A binder for the nitroreductase family deazaflavin-dependent oxidoreductase from Chloroflexota faces a chemically mixed site. Acidic and basic side chains lie among aromatic and aliphatic ones, many on loops, so covering the nonpolar surface also risks stripping water from polar groups that then need new partners. Here a 67-residue helical minibinder is varied against this site, and each candidate is compared with its parent, the best design so far. All structures and effects on binding are computational predictions, not measurements.

Target sequence: MRPMSASDELFLYLTTTGRKSGAPHQIEIWFVQHGACYYVVAERREQADWVKNILHTPRVRFSVGIRADQTSALPLTEAQARPLPADDPLAVTICALMDAKYDWSDGLIVELRPLEG

Starting binder sequence: QPPLTEDEREIRALAEAALRLARRSVEGARRAFSEIWRYYRHRASPGAMRIFFRLLRQFHREFIGPQ

## Candidate 1: Phe53Ala

Binding after Phe53Ala is predicted to be much stronger. On binder helix 3, phenylalanine lies against target Lys101 and Tyr102, whereas alanine meets Tyr102 and Asp103. Binder Leu56 now reaches target Tyr102, and binder His60 hydrogen-bonds to target Trp30, although the binder's tail loses some contacts. The smaller side chain probably lets the helix settle closer. Ala53 is carried forward.

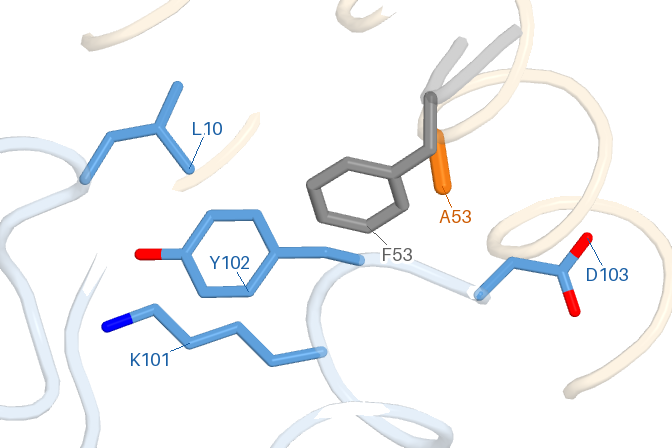
Phe53Ala, with the old side chain in gray, the new one in orange, and target Leu10, Lys101, Tyr102 and Asp103 in blue. Dashes in these pictures mark polar contacts in a single prediction; some don't hold up in repeat predictions, and the text doesn't count them.

## Candidate 2: Arg41Ser

Against the target, the Arg41Ser variant is predicted to perform worse than the parent. From helix 2, arginine forms a salt bridge with target Asp8 and a hydrogen bond to the Ser7 backbone. Serine, uncharged and apparently too short, only grazes Ser7. Arg41 stays.

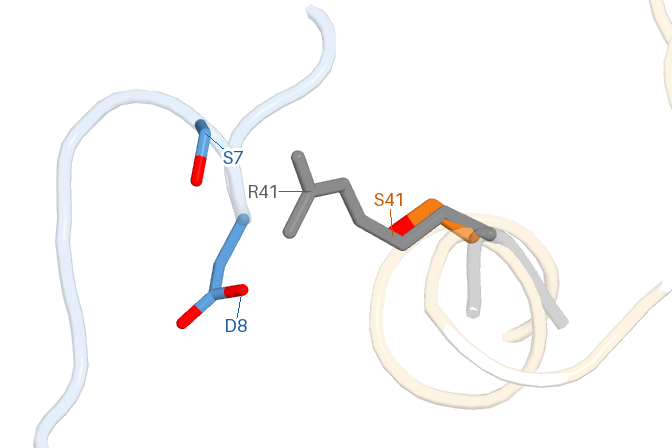
Arg41Ser beside target Ser7 and Asp8.

## Candidate 3: Gln67Tyr

Relative to the parent, Gln67Tyr makes the modelled interaction much weaker. The terminal glutamine rests against target Ile29, Trp30 and Trp104 and hydrogen-bonds to the Trp30 backbone. Tyrosine still bonds to Trp30 but exchanges Trp104 for Glu28, suggesting that its ring cannot occupy the same niche. The parent is retained.

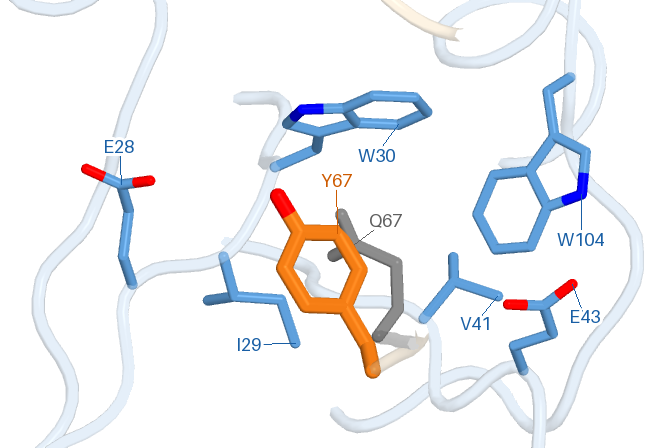
Gln67Tyr with target Glu28, Ile29, Trp30 and Trp104.

## Candidate 4: Ala53Tyr

Under Ala53Tyr, interaction with the target is expected to be strongly disfavoured. Alanine's packing against target Tyr102 and Asp103 gives way to a glancing contact with Lys101. Binder Trp37, Arg41 and Phe52 also lose contacts, as though the ring wedges both helices away. Ala53 stays.

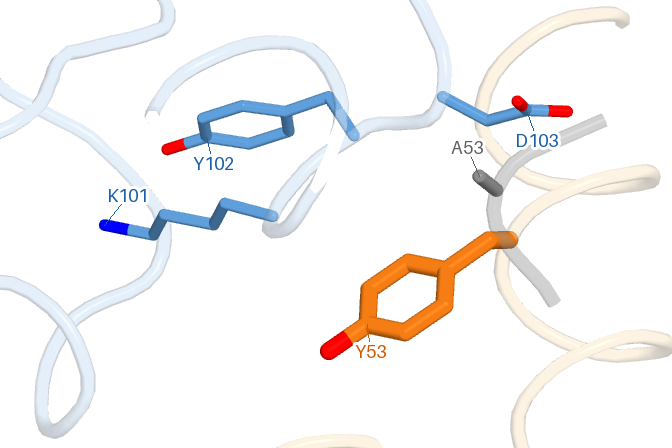
Ala53Tyr beside target Lys101, Tyr102 and Asp103.

## Candidate 5: Trp37Arg, Ala53Tyr and Pro66His

The variant combining Trp37Arg, Ala53Tyr and Pro66His is judged far worse than the parent in predicted binding. In the parent, Trp37 on helix 2 covers target Asp8, Glu9, Leu10 and Lys101, while Pro66 in the tail brushes target Glu43. The variant cannot be placed reliably, so its contacts are unknown. Ala53Tyr is damaging alone, but the roles of its companions are unresolved. None is kept.

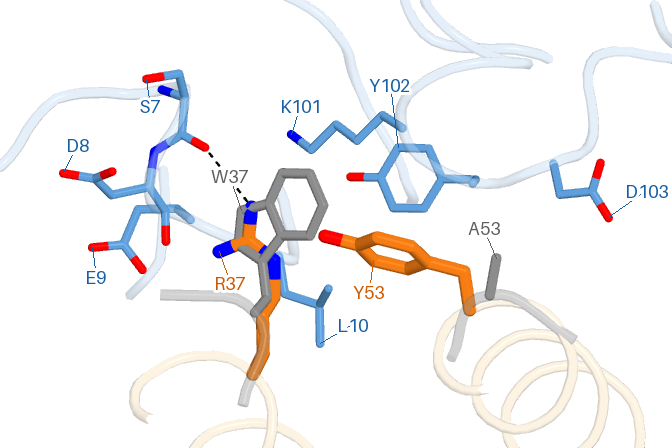
Trp37Arg and Ala53Tyr with target Ser7 to Leu10 and Lys101 to Asp103.

## Candidate 6: Gln67Asn

Gln67Asn yields a tighter predicted binder. Asparagine preserves the packing against target Ile29, Trp30 and Trp104 and the bond to the Trp30 backbone. It adds a hydrogen bond to the target Val41 backbone and a main-chain bond with Glu43. Being one methylene shorter plausibly positions the amide better among these backbone groups. Asn67 enters the parent.

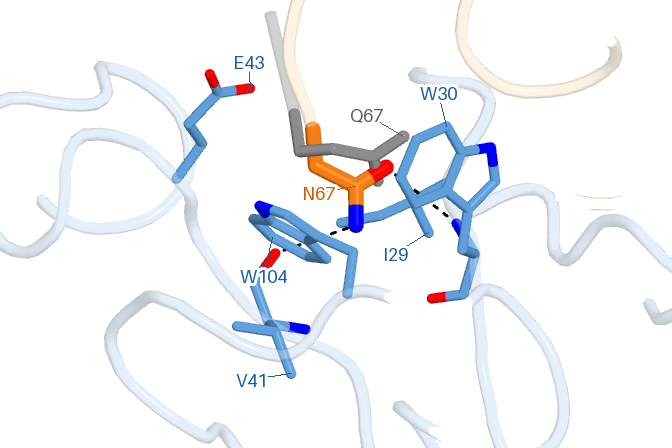
Gln67Asn among target Ile29, Trp30, Val41, Glu43 and Trp104.

## Candidate 7: Trp37Phe, Arg41Gln and Asn67Gln

Binding after Trp37Phe, Arg41Gln and Asn67Gln is computed to be much weaker. Phenylalanine keeps tryptophan's packing partners but cannot donate its hydrogen bond to the target Ser7 backbone. Binder Gln41 replaces the salt bridge to target Asp8 with a hydrogen bond, and binder Gln67 loses the bond to target Val41. Contacts with target Glu28 also diminish. Any of these losses may contribute, and the set is discarded.

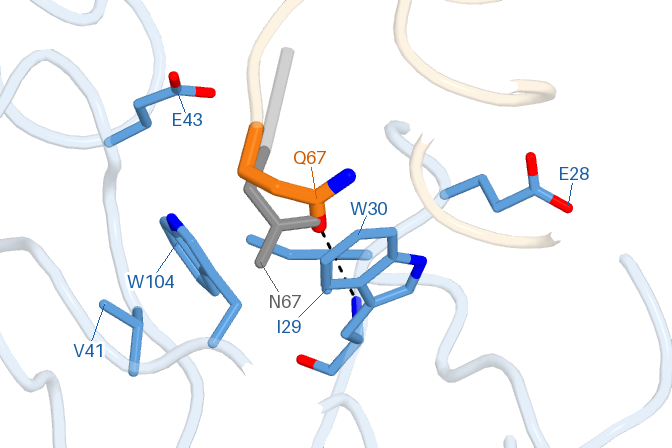
Asn67Gln with target Glu28, Trp30, Val41 and Glu43.

## Candidate 8: Trp37Tyr

The Trp37Tyr variant is expected to perform worse against the target than its parent. Tyrosine still covers target Asp8, Glu9, Leu10 and Lys101 but loses the hydrogen bond to the Ser7 backbone. New contacts from binder Arg41 and His42 to target Asp8 apparently do not make up for the larger indole ring and its bond. The parent keeps Trp37.

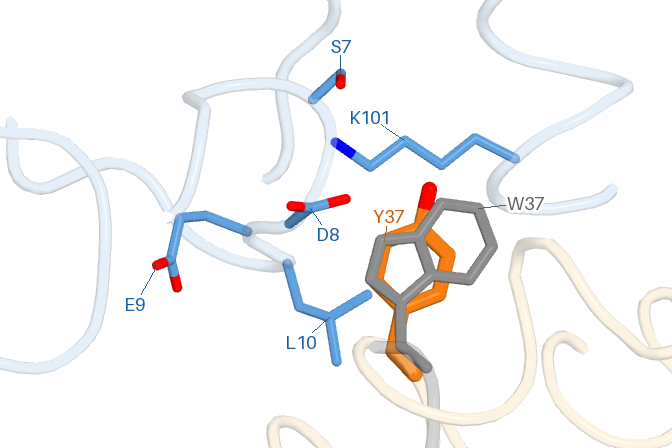
Trp37Tyr against target Ser7 to Leu10 and Lys101.

## Candidate 9: Pro66Trp

Compared with the parent, Pro66Trp greatly weakens the predicted interaction. Proline hardly reaches target Glu43, whereas tryptophan hydrogen-bonds to it and lies against Trp30 and Trp104. However, binder Asn67 loses its hold on those two target tryptophans, so the new ring seems to displace a more useful neighbour. Pro66 stays.

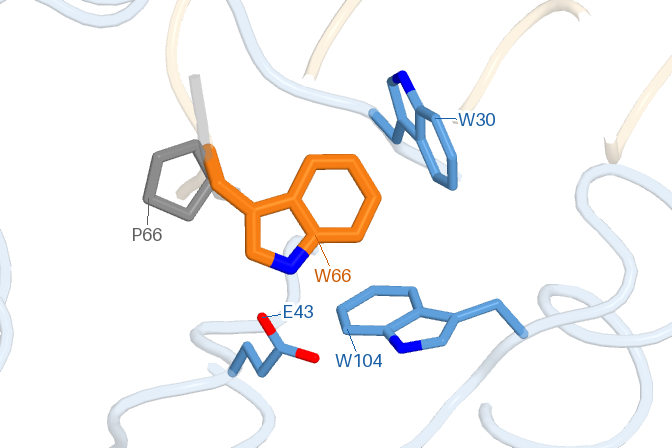
Pro66Trp with target Trp30, Glu43 and Trp104.

## Candidate 10: His42Arg

Under His42Arg, interaction with the target is expected to be essentially unaffected. In the loop after helix 2, neither residue makes a lasting target contact, which probably explains the indifference. The substitution is not adopted.

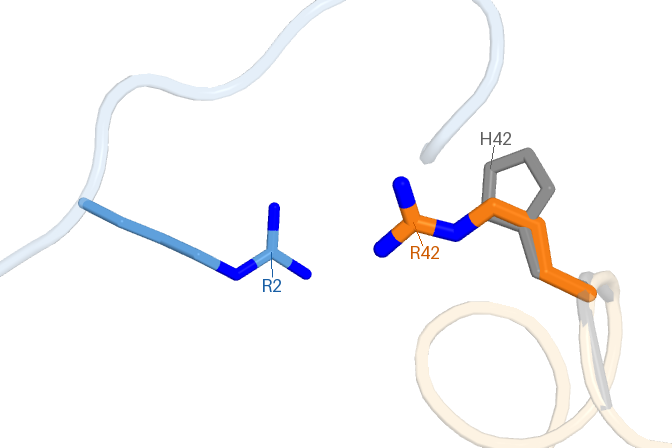
His42Arg shown with target Arg2.

## Candidate 11: Arg38Lys, Arg50Val and Arg57Met

Set against the parent, the variant with Arg38Lys, Arg50Val and Arg57Met has far worse computed binding. On helix 2, Lys38 preserves the salt bridge to target Glu9 but no longer touches Asp8. On helix 3, Val50 scarcely reaches target Asp103, which arginine contacted. Binder Met57 retains packing against target Trp30 and Trp104 but loses the Asp103 salt bridge and the bonds to the Tyr102 and Asp103 backbones. Leaving this acidic loop short of partners is a plausible cause, though no substitution is isolated. The arginines stay.

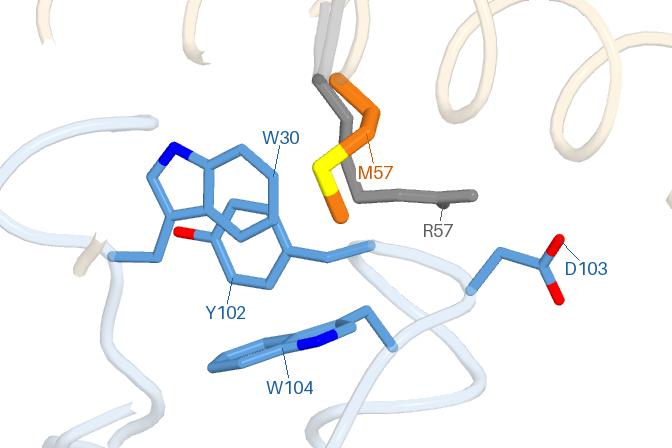
Arg57Met beside target Trp30, Tyr102, Asp103 and Trp104.

## Candidate 12: Arg30Lys, Trp37Tyr and Asn67Gln

Applied together, Arg30Lys, Trp37Tyr and Asn67Gln yield a binder predicted to be tighter. On helix 2, Lys30 keeps the contact with target Phe11 and the salt bridge to Glu28; it stops pressing against target Arg67, though the like charges remain close. Binder Tyr37 again loses the bond to target Ser7 as its neighbours gain contacts with target Asp8. Binder Gln67 gives up target Ile29 and Val41 but adds a bond from its backbone to Glu43.

Trp37Tyr is unfavourable alone and Asn67Gln reverses an earlier gain, so reduced crowding of positive charges is a tempting explanation. Arg30Lys is not tested alone, however, and the substitutions may depend on one another. All three are carried forward.

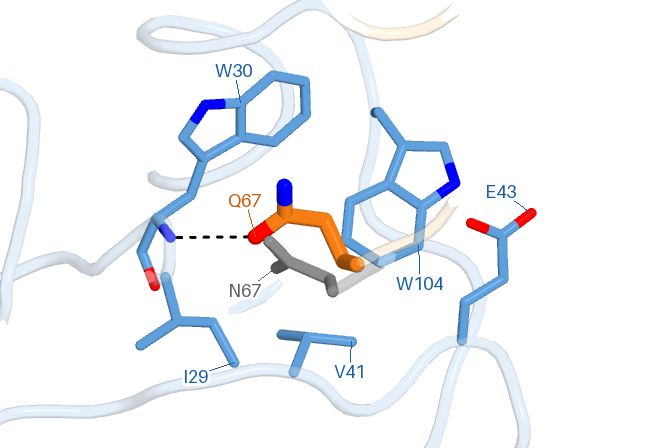
Asn67Gln among target Ile29, Trp30, Val41, Glu43 and Trp104.

## Candidate 13: Tyr37Lys

Predicted binding after Tyr37Lys is much weaker. Lysine hydrogen-bonds to the target Ser7 backbone but abandons Glu9 and Lys101, while binder Arg41 loses its own bond to target Ser7 and its salt bridge to Asp8. A flexible cation appears to replace the ring poorly and may compete with Arg41. Tyr37 stays.

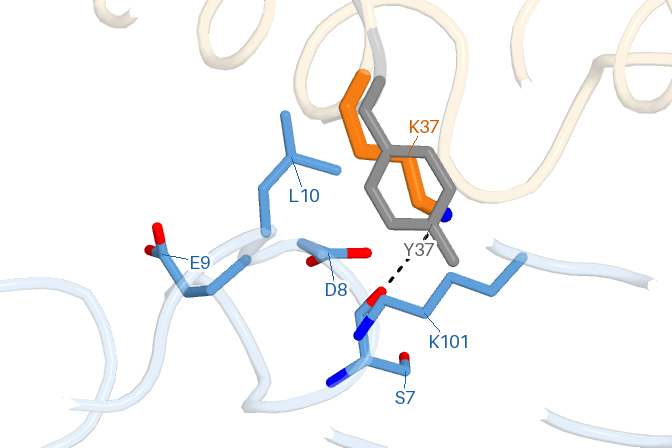
Tyr37Lys against target Ser7 to Leu10 and Lys101.

## Candidate 14: Ser34Arg

Against the target, the Ser34Arg variant is modelled to perform far worse than the parent. Serine on helix 2 only skims target Leu10 and Phe11, and arginine makes similarly faint contact with Glu9, Leu10 and Gly65. These local contacts do not explain the penalty, although binder Gln67 loses its bonds to target Trp30 and Glu43, which may signal a shifted fit. Ser34 is retained.

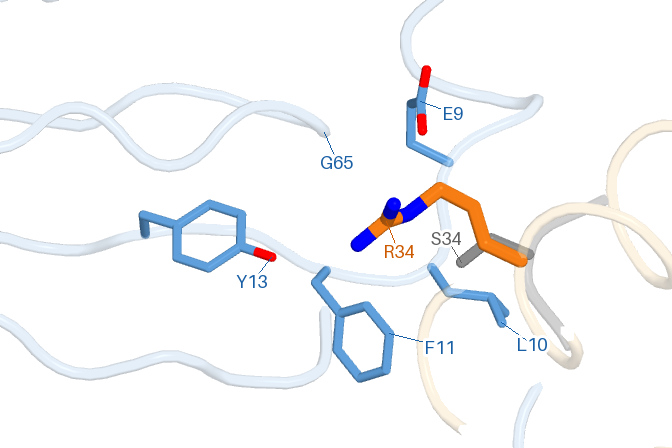
Ser34Arg with target Glu9, Leu10, Phe11 and Gly65.

## Candidate 15: Ala53Glu

Relative to the parent, Ala53Glu makes the computed interaction much weaker. Glutamate leaves target Tyr102 and Asp103 for Lys101, without forming a salt bridge, and binder Gln67 loses target Trp30. Size is the likely problem, as with the aromatic residues here, perhaps compounded by repulsion from target Asp103. Ala53 stays.

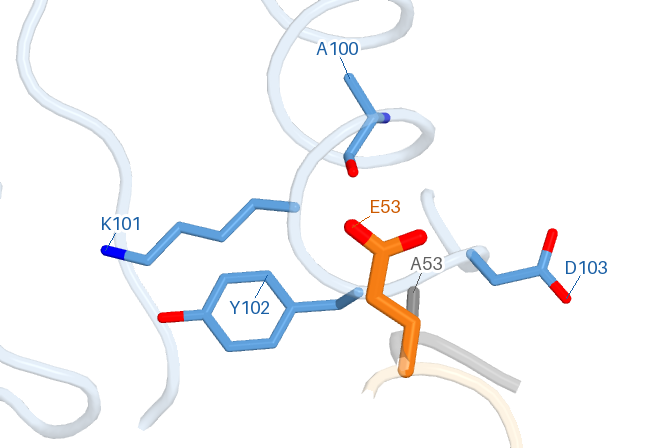
Ala53Glu beside target Ala100 to Asp103.

## Candidate 16: Leu56Val

With Leu56Val, the interaction is predicted to be strongly disfavoured. Leucine on helix 3 spans target Leu10 and Tyr102, linking two loops, whereas valine touches only Trp30. Shorter reach is a probable cause, and β-branching also suits helices less well. Leu56 is kept.

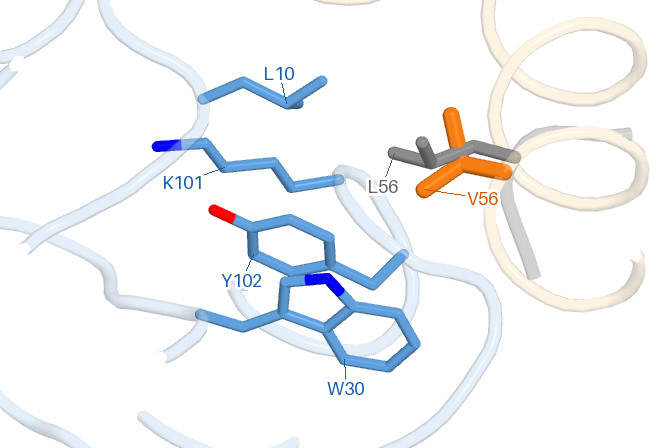
Leu56Val among target Leu10, Trp30, Lys101 and Tyr102.

## Candidate 17: Tyr37Arg

When the Tyr37Arg variant is compared with the parent, its predicted binding is judged worse. Arginine bonds to the target Ser7 backbone and retains Asp8, Leu10 and Lys101, but loses Glu9 and brings positive charge close to Lys101. As with lysine, the hydrogen bond seems insufficient to offset losing a neutral ring. Tyr37 remains.

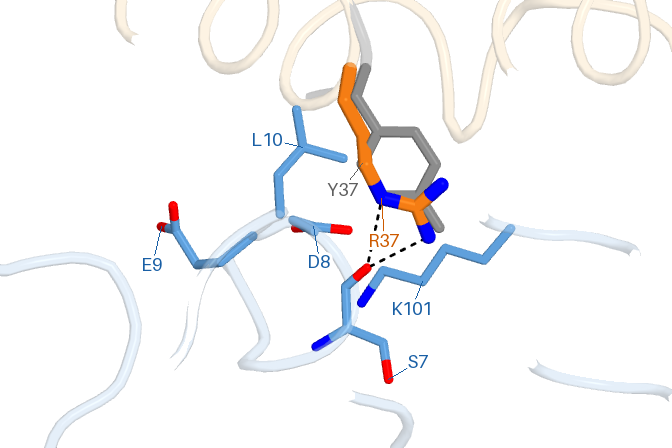
Tyr37Arg against target Ser7 to Leu10 and Lys101.

## Candidate 18: Glu27Ser

Glu27Ser yields a binder predicted to be about equivalent to the parent. Glutamate on helix 2 sits near the like charge of target Glu28, while serine makes no persistent contact. Any repulsion relieved is presumably minor, and the parent is unchanged.

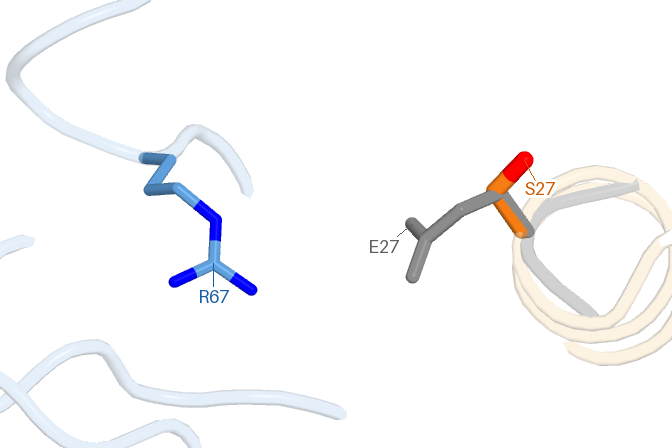
Glu27Ser shown with target Arg67.

## Candidate 19: Ala53Leu

Binding after Ala53Leu is expected to be much weaker. Leucine keeps target Tyr102 but loses Asp103. Although binder Leu56 gains packing, binder Lys30 loses its salt bridge to target Glu28. Even nonpolar, aliphatic bulk here seems to alter how the helices sit, and Ala53 is retained.

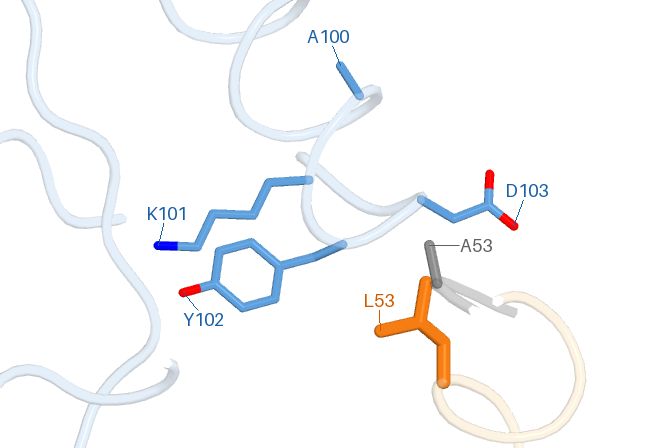
Ala53Leu beside target Ala100 to Asp103.

## The final design and the preferences of the site

The best design overall is candidate 12, which differs from the start by Arg30Lys, Trp37Tyr and Phe53Ala, position 67 having returned to glutamine. Its predicted binding is far better than that of the starting design, and its interface is modelled with confidence.

Final binder sequence: QPPLTEDEREIRALAEAALRLARRSVEGAKRAFSEIYRYYRHRASPGAMRIFARLLRQFHREFIGPQ

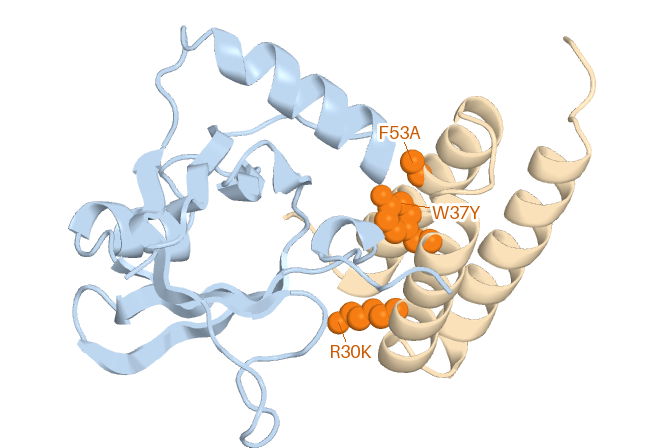
The final complex, with the target in pale blue, the binder in pale orange and the side chains that differ from the start as orange spheres.

The predictions favour, most clearly, a small side chain at binder position 53, facing target Tyr102 and Asp103: alanine far outperforms phenylalanine, tyrosine, glutamate and leucine. Nearby, binder position 56 benefits from leucine's reach to target Leu10 and Tyr102. At binder position 37 they favour an aromatic ring over a cation, with tryptophan preferred in the direct comparison and tyrosine accepted in combination.

Around this centre, the favoured designs pair positive side chains with the target's acids: binder Arg41 with target Asp8, Arg38 with Glu9, Lys30 with Glu28 and Arg57 with Asp103. Of these, only Arg41 is tested alone. At binder position 67, an amide that bonds to the target Trp30 backbone is favoured, with asparagine ahead of glutamine as a single substitution. Binder positions 27 and 42 tolerate the changes tried. The predictions argue against shortening the side chains at binder positions 41 and 56, and against adding bulk at 34, 53, 66 or 67, even where the larger residue makes new contacts of its own.